Client: The binding site includes the very first residue of the target, its N-terminal methionine. What is this protein, and what is set against it?

Consultant: The target is a prophage maintenance system killer protein from Pseudomonadota, and the binder is a nanobody. Every structure and binding effect here is computed, and none is measured.

Client: Here is the target sequence: MIDDELVALIHQTVLADEAGLKGRADMARLDGALSRIANWRQYENLEDIYEIAALYAQAIAKAHAFPDGNKRTALLTMLTYLDLQGISIAADQGLDDLIVSLAAGETDFKQLAETLRRLDKE

And the starting nanobody: QVQLVESGGGLVQAGGSLRLSCAASGYTSSIAIMGWFRQAPGKEREGVAAMLLRSGMILYADSVKGRFTISRDKGKNTVYLQMDSLKPEDTATYYCAAYEWLGFDNSTWHWGQGTQVTVSS

Backbone model:
């Protein structure tokens, strides 16, 4: 499981400016989001790596654990999980738009997982 | 067990350069990420730079992008942090960190002892 230290590192890499205003993560919200992921994986017997990766993106994008950069942190955490599983997805047009749609509730993590699976096969 | 040894810290004038080294030893086959964190007195530890060892993907904190460069020495599990254009706000204890990934739900961080970097104006 990706832990809160790794997510916090990823968030530090997405800050653009005025880091002092954006630097304070709400660690309770982040830990809550990561716990919900673990519970989903256990109770739903979720084993598909693309679905798990997409679940990281959904949970982080919706957790509001950071004052800024939640969607970019969600994207990079998802890609990092895939890399840890041996999957590299090339820099792609539209993944950031998919995270926006996911955060807005227009799509869900299973729809995102199908896109990830297709991109890996390409 | 994984052991991390940092070196290269010291005192430097603003605008100067330092190169930090971190050698990983022990059972290193499951190390997936190596990187650098820093902590100034009275502040929380923050990420500086990291490398995903499988893909070579590199992550930099925005505050150091363009000034710091992470690299690795193939075969020795050694990573470096070249720090150029140093500023007083870069003053901190710098820690090497290694992320061990043993599979699905099994991961842990390994930390070095830290090396002091002091940038004077």
């Amino acid at each position: 499981m990706i832990d809160d230290e790794l997510v916090a590192l990823i968030h530090q890499t997405v800050l653009a400016d005025e880091a002092g205003l954006k630097g304070r993560a709400d660690m309770a919200r982040l830990d809550g989001a990561l716990s919900r992921i673990a519970n989903w994986r256990q109770y739903e017997n979720l084993e598909d790596i693309y679905e798990i990766a997409a679940l990281y993106a959904q949970a982080i994008a919706k957790a509001h654990a950071f004052p800024d950069g939640n969607k970019r942190t969600a994207l990079l955490t998802m890609l990092t999980y895939l890399d840890l599983q041996g999957i590299s997805i090339a820099a792609d047009q539209g993944l950031d738009d998919l995270i926006v749609s996911l955060a807005a509730g227009e799509t869900d993590f299973k729809q995102l997982a199908e896109t990830l699976r297709r991109l890996d096969k390409e | 067990q994984v052991q991390l040894v940092e070196s290269g810290g010291g005192l430097v004038q603003a605008g100067g350069s330092l190169r930090l080294s971190c050698a990983a030893s022990g059972y290193t086959s499951s190390i997936a990420i190596m990187g650098w964190f820093r902590q100034a007195p009275g502040k929380e530890r923050e990420g500086v730079a990291a490398m995903l060892l499988r893909s070579g993907m590199i992550l930099y904190a925005d505050s150091v992008k363009g000034r710091f460069t992470i690299s690795r020495d193939k075969g020795k599990n050694t990573v470096y942090l070249q720090m150029d254009s140093l500023k007083p706000e870069d003053t901190a204890t710098y820690y090497c960190a290694a992320y061990e990934w043993l599979g699905f739900d099994n991961s842990t961080w390994h930390w070095g002892q830290g090396t002091q970097v002091t940038v004077s104006s």

Where do they meet?

Consultant: Numbering runs sequentially along each chain, with no antibody scheme. CDR3 reaches target M1, R41, Y81 and L84. CDR2 lies against target T13, T80 and D83, and framework residues meet the target's first helix. Each candidate is compared with the baseline, the best design so far.

Client: Is S55Y predicted to bind better, worse or the same as the baseline?

Consultant: Worse. S55 in CDR2 hydrogen-bonds to target D83. Tyrosine instead rests against D83 and G86 and bonds to the G86 backbone, while binder R54 loses its packing on G86. A small hydroxyl probably suits this acidic spot better than a bulky ring.

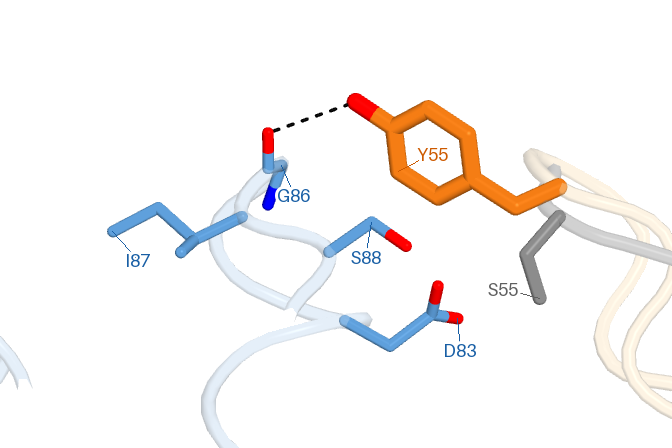
S55Y beside target D83, G86 and S88, with the old side chain gray, the new one orange and target residues blue. Each close-up shows one of several predicted models, with close polar atoms joined by dashes; a bond that most other predictions lack is treated as absent in the text.

Client: Is predicted binding gained or reduced with F104L/N106Y?

Consultant: Gained, and this becomes the baseline. In CDR3, position 104 gives up a backbone hydrogen bond with target M1, and 106 only grazes M1 either way. Elsewhere, binder I33 gains target L84 and W101 gains I2, though Y99 loses L84. The loop may settle better, but neither mutation can be credited alone.

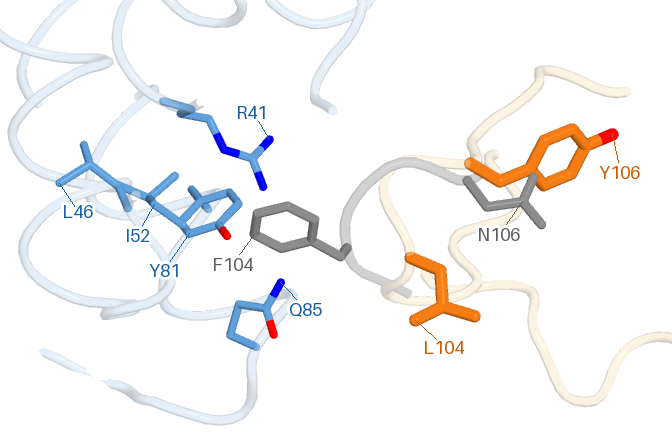
F104L/N106Y near target R41, L46, I52 and Y81.

Client: Does I58L improve predicted binding?

Consultant: No, it's roughly neutral, so the baseline stays. Neither side chain at this CDR2 position makes lasting contact with the target.

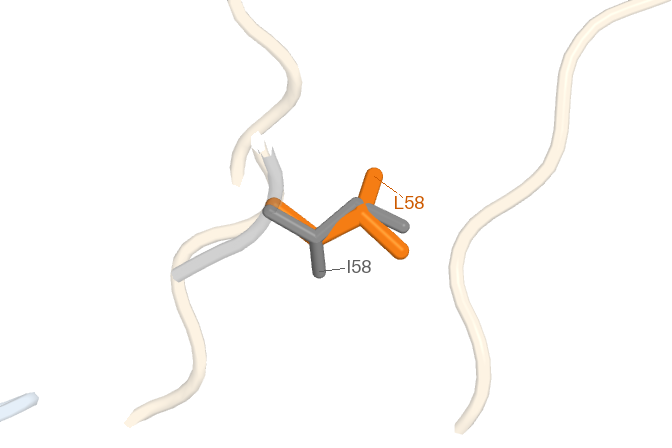
I58L, with no target residue close enough to draw.

Client: Does S55Y/Y106T reduce the binder's modelled hold on the target?

Consultant: Yes, greatly. Tyrosine 55 again sacrifices the hydrogen bond to target D83, now leaning on D83 and S88. Position 106 still only brushes target M1, but binder W101 loses target I2. Y106 might support the loop indirectly, though its share is not isolated.

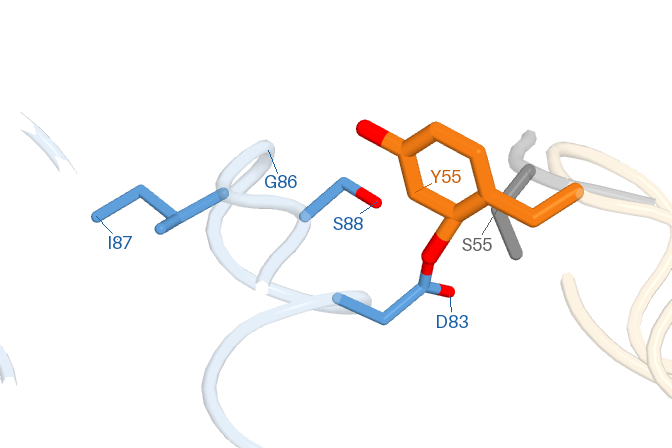
S55Y beside target D83, G86, I87 and S88.

Client: Does L59N/W101K strengthen or weaken the predicted complex?

Consultant: It weakens it severely. W101 in CDR3 covers target M1, I2, Y81 and L84, whereas lysine keeps only the hydrogen bond to the L84 backbone. In CDR2, asparagine 59 hardly reaches target T13, which leucine packed against. Both mutations replace hydrophobic contact with polar groups, a likely cost.

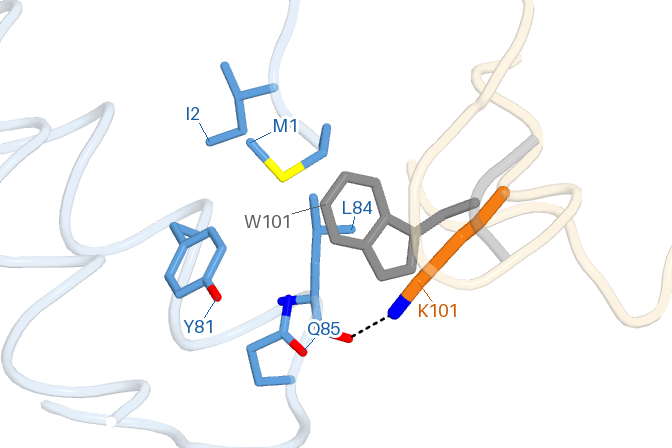
W101K among target M1, I2, Y81 and L84.

Client: Categorise I33L/R54S/D105S: is it expected to be affinity-enhancing, affinity-reducing or affinity-neutral?

Consultant: Strongly affinity-reducing. I33 in CDR1 sits against target L6 and L84, while leucine just skims L6. Serine 54 hydrogen-bonds to target D83 but lacks arginine's salt bridge and its reach to G86 and S88. Serine 105 loses both target M1 and the salt bridge to R41. Any of these losses could contribute.

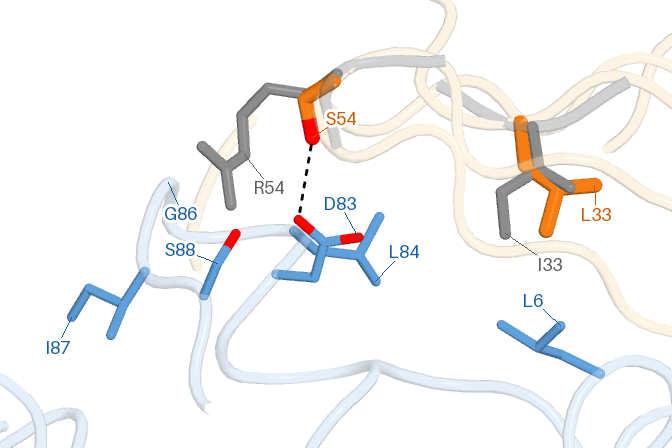
R54S and I33L near target L6, D83, L84 and S88.

Client: Is W101Y/D105L/Y106V modelled as better, worse or the same?

Consultant: Worse. Tyrosine 101 exchanges tryptophan's broad packing for a hydrogen bond to target Q85. Leucine 105 cannot pair with the charge of target R41 and nearly lets go of M1, and valine 106 has no lasting contact. CDR3 seems to lose nonpolar and charged anchors together.

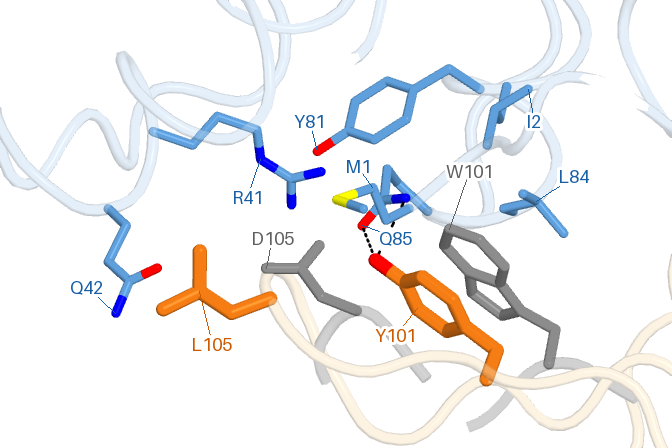
W101Y and D105L near target M1, R41, Y81 and Q85.

Client: Is computed binding gained or reduced with A32G/M57F/I58L?

Consultant: Gained, so all three carry forward. Their own contacts change little: 32 in CDR1 grazes target L84 as before, 57 in CDR2 still packs against L76, and 58 now brushes T13. However, binder L59 gains target L9 and I10, and Y60 forms a backbone hydrogen bond with T13, while some other framework contacts go. CDR2 may sit more snugly on the helix. I58L was neutral alone, but the credit cannot be assigned further.

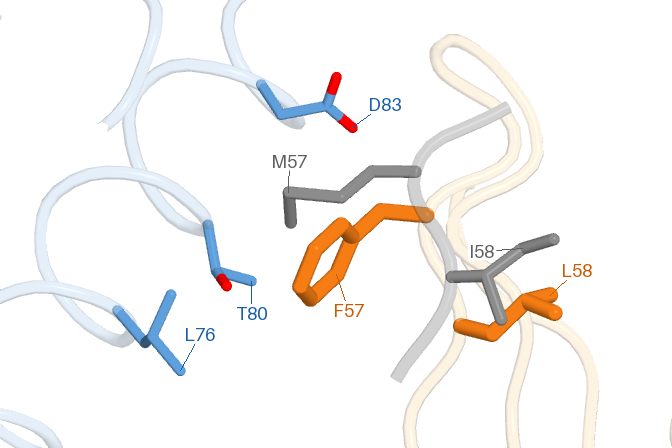
M57F and I58L near target L76, T80 and D83.

Client: Does L52I improve modelled binding?

Consultant: No, it makes it worse. L52 in CDR2 lies against target T80 and D83. Isoleucine keeps only T80, and binder Y99 loses target L84. The two side chains are equal in size and similarly hydrophobic, so the position of the branch probably matters.

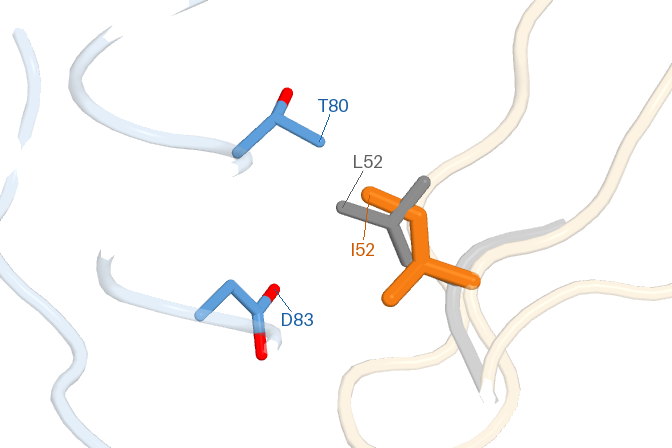
L52I beside target T80 and D83.

Client: Does L52R/S55Y/Y99L loosen the predicted hold?

Consultant: Yes, drastically, and no reliable pose emerges. In the baseline, L52 and S55 engage target T80 and D83, while Y99 in CDR3 bonds to the target's M1 backbone and covers L6 and L84. Disturbing both regions may be too much, but there are no dependable new contacts to examine.

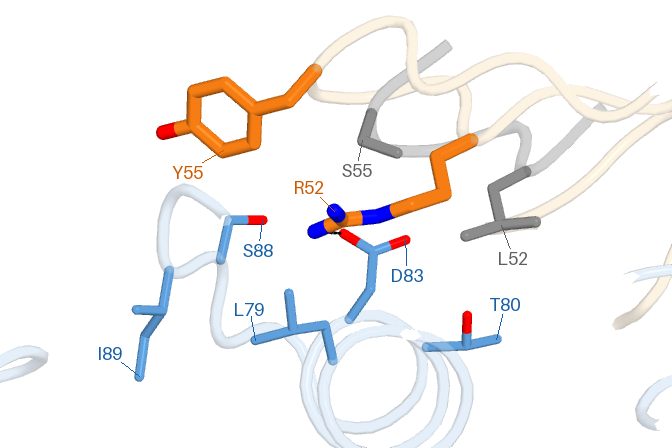
L52R and S55Y near target T80, D83 and S88.

Client: Is I33Y/L52Y expected to strengthen or weaken the complex?

Consultant: Weaken it greatly, again without a trustworthy pose. I33 normally fits against target L6 and L84, and L52 against T80 and D83. Two tyrosines plausibly crowd space suited to compact aliphatic side chains.

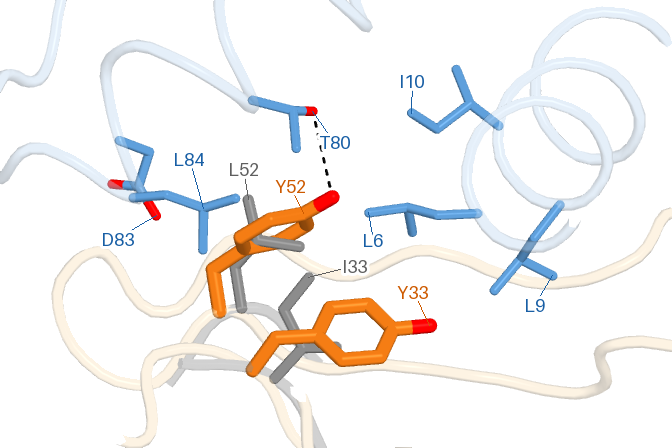
L52Y and I33Y near target L6, T80, D83 and L84.

Client: How do the predictions categorise the effect of R54K/S107H on affinity?

Consultant: Strongly affinity-reducing. Lysine keeps the charge but loses R54's hydrogen bond to the target's D83 backbone and its packing on G86. Histidine 107 in CDR3 retains serine's bond to the target's M1 backbone and adds contact with M1 and D3. Binder L59 and Y60 also lose their recent gains on the helix. Arginine's guanidinium may matter beyond its charge, though histidine could share the blame.

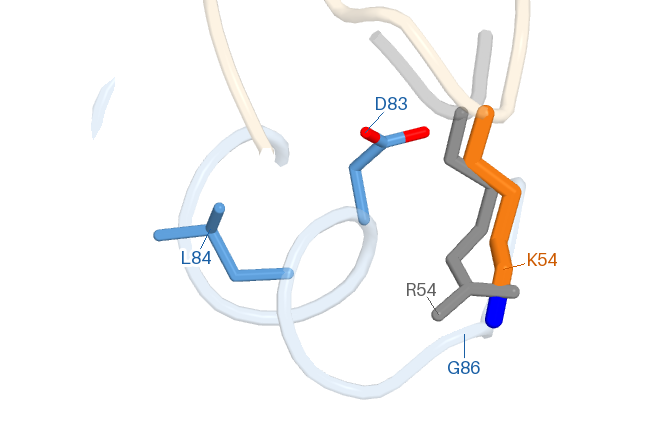
R54K beside target D83, L84 and G86.

Client: Is L59T predicted to be better, worse or the same?

Consultant: Far worse, and the binder cannot be placed with confidence. L59 nestles against target L9, I10 and T13. Threonine is shorter and more polar, and probably cannot fill that largely hydrophobic patch.

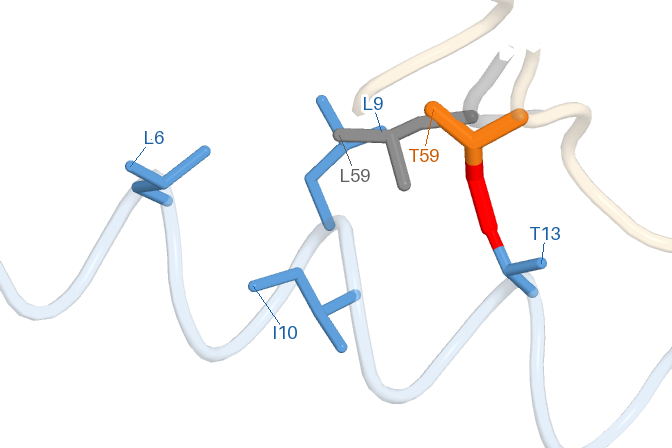
L59T facing target L6, L9, I10 and T13.

Client: Is expected binding gained or reduced with L59D?

Consultant: Sharply reduced, with no dependable pose either. Aspartate branches much like leucine, but it would press a charge against target L9 and I10. With the threonine and asparagine candidates, this suggests that position 59 needs a nonpolar side chain.

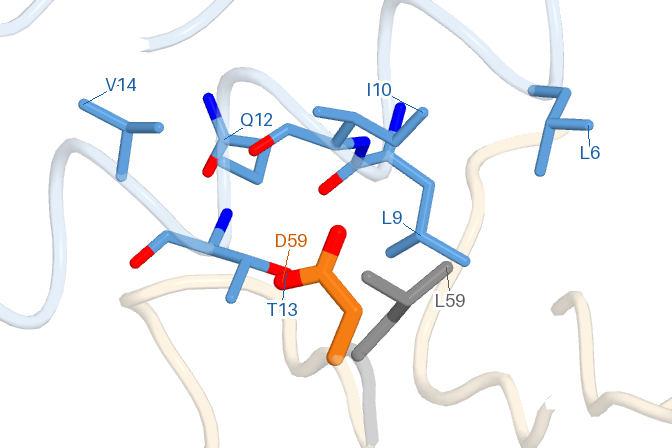
L59D laid onto the earlier design's pose, near target L9, I10 and T13.

Client: Does L52R/R54W/L104R improve computed binding?

Consultant: No, it makes it worse. Arginine 52 keeps the packing and adds a hydrogen bond to target T80 and a salt bridge to D83. Tryptophan 54 rests on D83 and G86 without arginine's hydrogen bond. Arginine 104 still meets target E47, but the backbone bond to R41 goes. The new salt bridge apparently does not repay those losses.

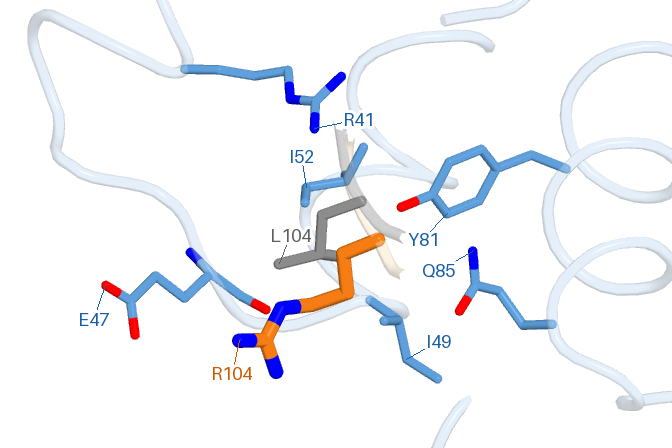
L104R near target R41, E47, I52 and Y81.

Client: Does W101F/L104P/D105E reduce the modelled hold?

Consultant: No, it's about the same, and the baseline stays. Phenylalanine 101 keeps target Y81, L84 and Q85 but releases M1 and I2. Proline 104 leaves target E47, packs against R41 and I52, and adds a backbone hydrogen bond with M1. Glutamate 105 loses the salt bridge to R41. Gains and losses may cancel, so none of these is necessarily neutral alone.

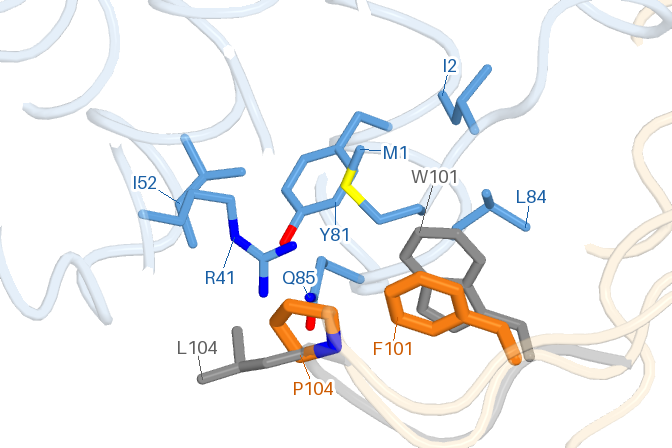
W101F and L104P near target M1, R41, I52, Y81 and L84.

Client: Does W101Y on its own strengthen or weaken the predicted complex?

Consultant: It weakens it greatly. Tyrosine keeps target M1 and Q85 and hydrogen-bonds to Q85, but loses I2, Y81 and L84. Phenylalanine retained Y81 and L84, albeit alongside other mutations, so the hydroxyl may draw the ring away from this hydrophobic surface.

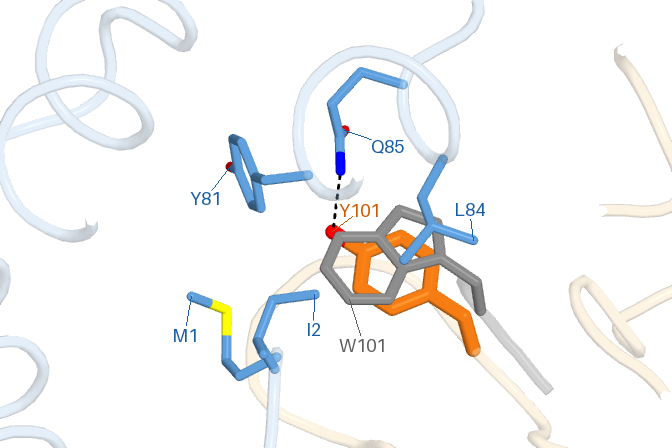
W101Y among target M1, I2, Y81, L84 and Q85.

Client: Categorise T108V by its predicted effect on affinity.

Consultant: Affinity-enhancing, and it becomes the baseline. Neither side chain at this CDR3 position stays in contact with the target. The backbone of binder G103 gains a hydrogen bond to target Q85, while W101 stops packing there. Replacing a hydroxyl with a methyl may adjust the loop, but the contacts do not settle the cause.

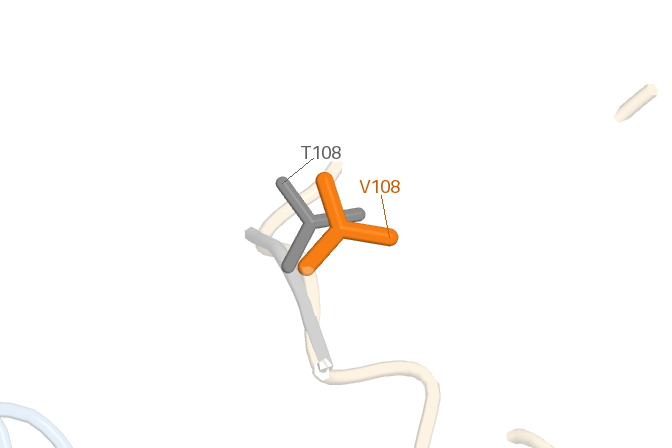
T108V, with no target residue near enough to draw.

Client: Which design is best overall?

Consultant: The one carrying A32G/M57F/I58L/F104L/N106Y/T108V. It is predicted to bind far better than the start, with a confidently modelled interface. Its sequence is: QVQLVESGGGLVQAGGSLRLSCAASGYTSSIGIMGWFRQAPGKEREGVAAMLLRSGFLLYADSVKGRFTISRDKGKNTVYLQMDSLKPEDTATYYCAAYEWLGLDYSVWHWGQGTQVTVSS

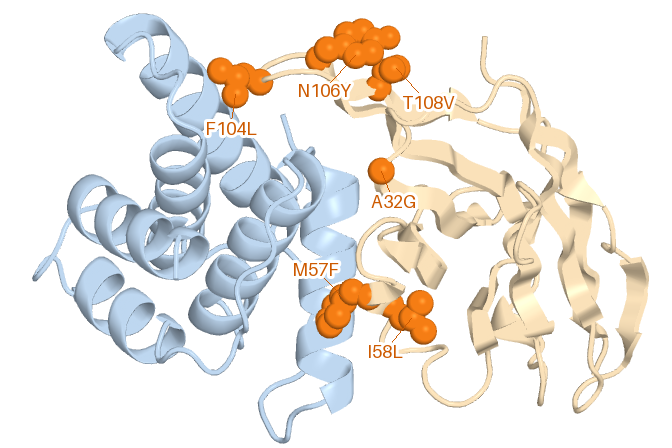
The final complex, target pale blue and binder pale orange, with side chains that differ from the start as orange spheres.

Client: What does this target want from a binder?

Consultant: The predictions favor well-fitted hydrophobic side chains, with polar anchors around them. Single mutations give the clearest evidence: tryptophan at 101 over target M1, I2, Y81 and L84, leucine at 59 against L9, I10 and T13, leucine at 52 against T80 and D83, and a small serine at 55 bonding to D83.

Combined mutations suggest, less firmly, keeping binder I33 and Y99 against target L6 and L84, R54 at D83, and D105 paired with R41. The predicted gains come from changing supporting positions while those anchors stay intact.

The predictions argue against polar or charged residues at 59, tyrosine at 55 or 101, and even the modest switch to isoleucine at 52. Here a new hydrogen bond does not appear to make up for lost hydrophobic fit.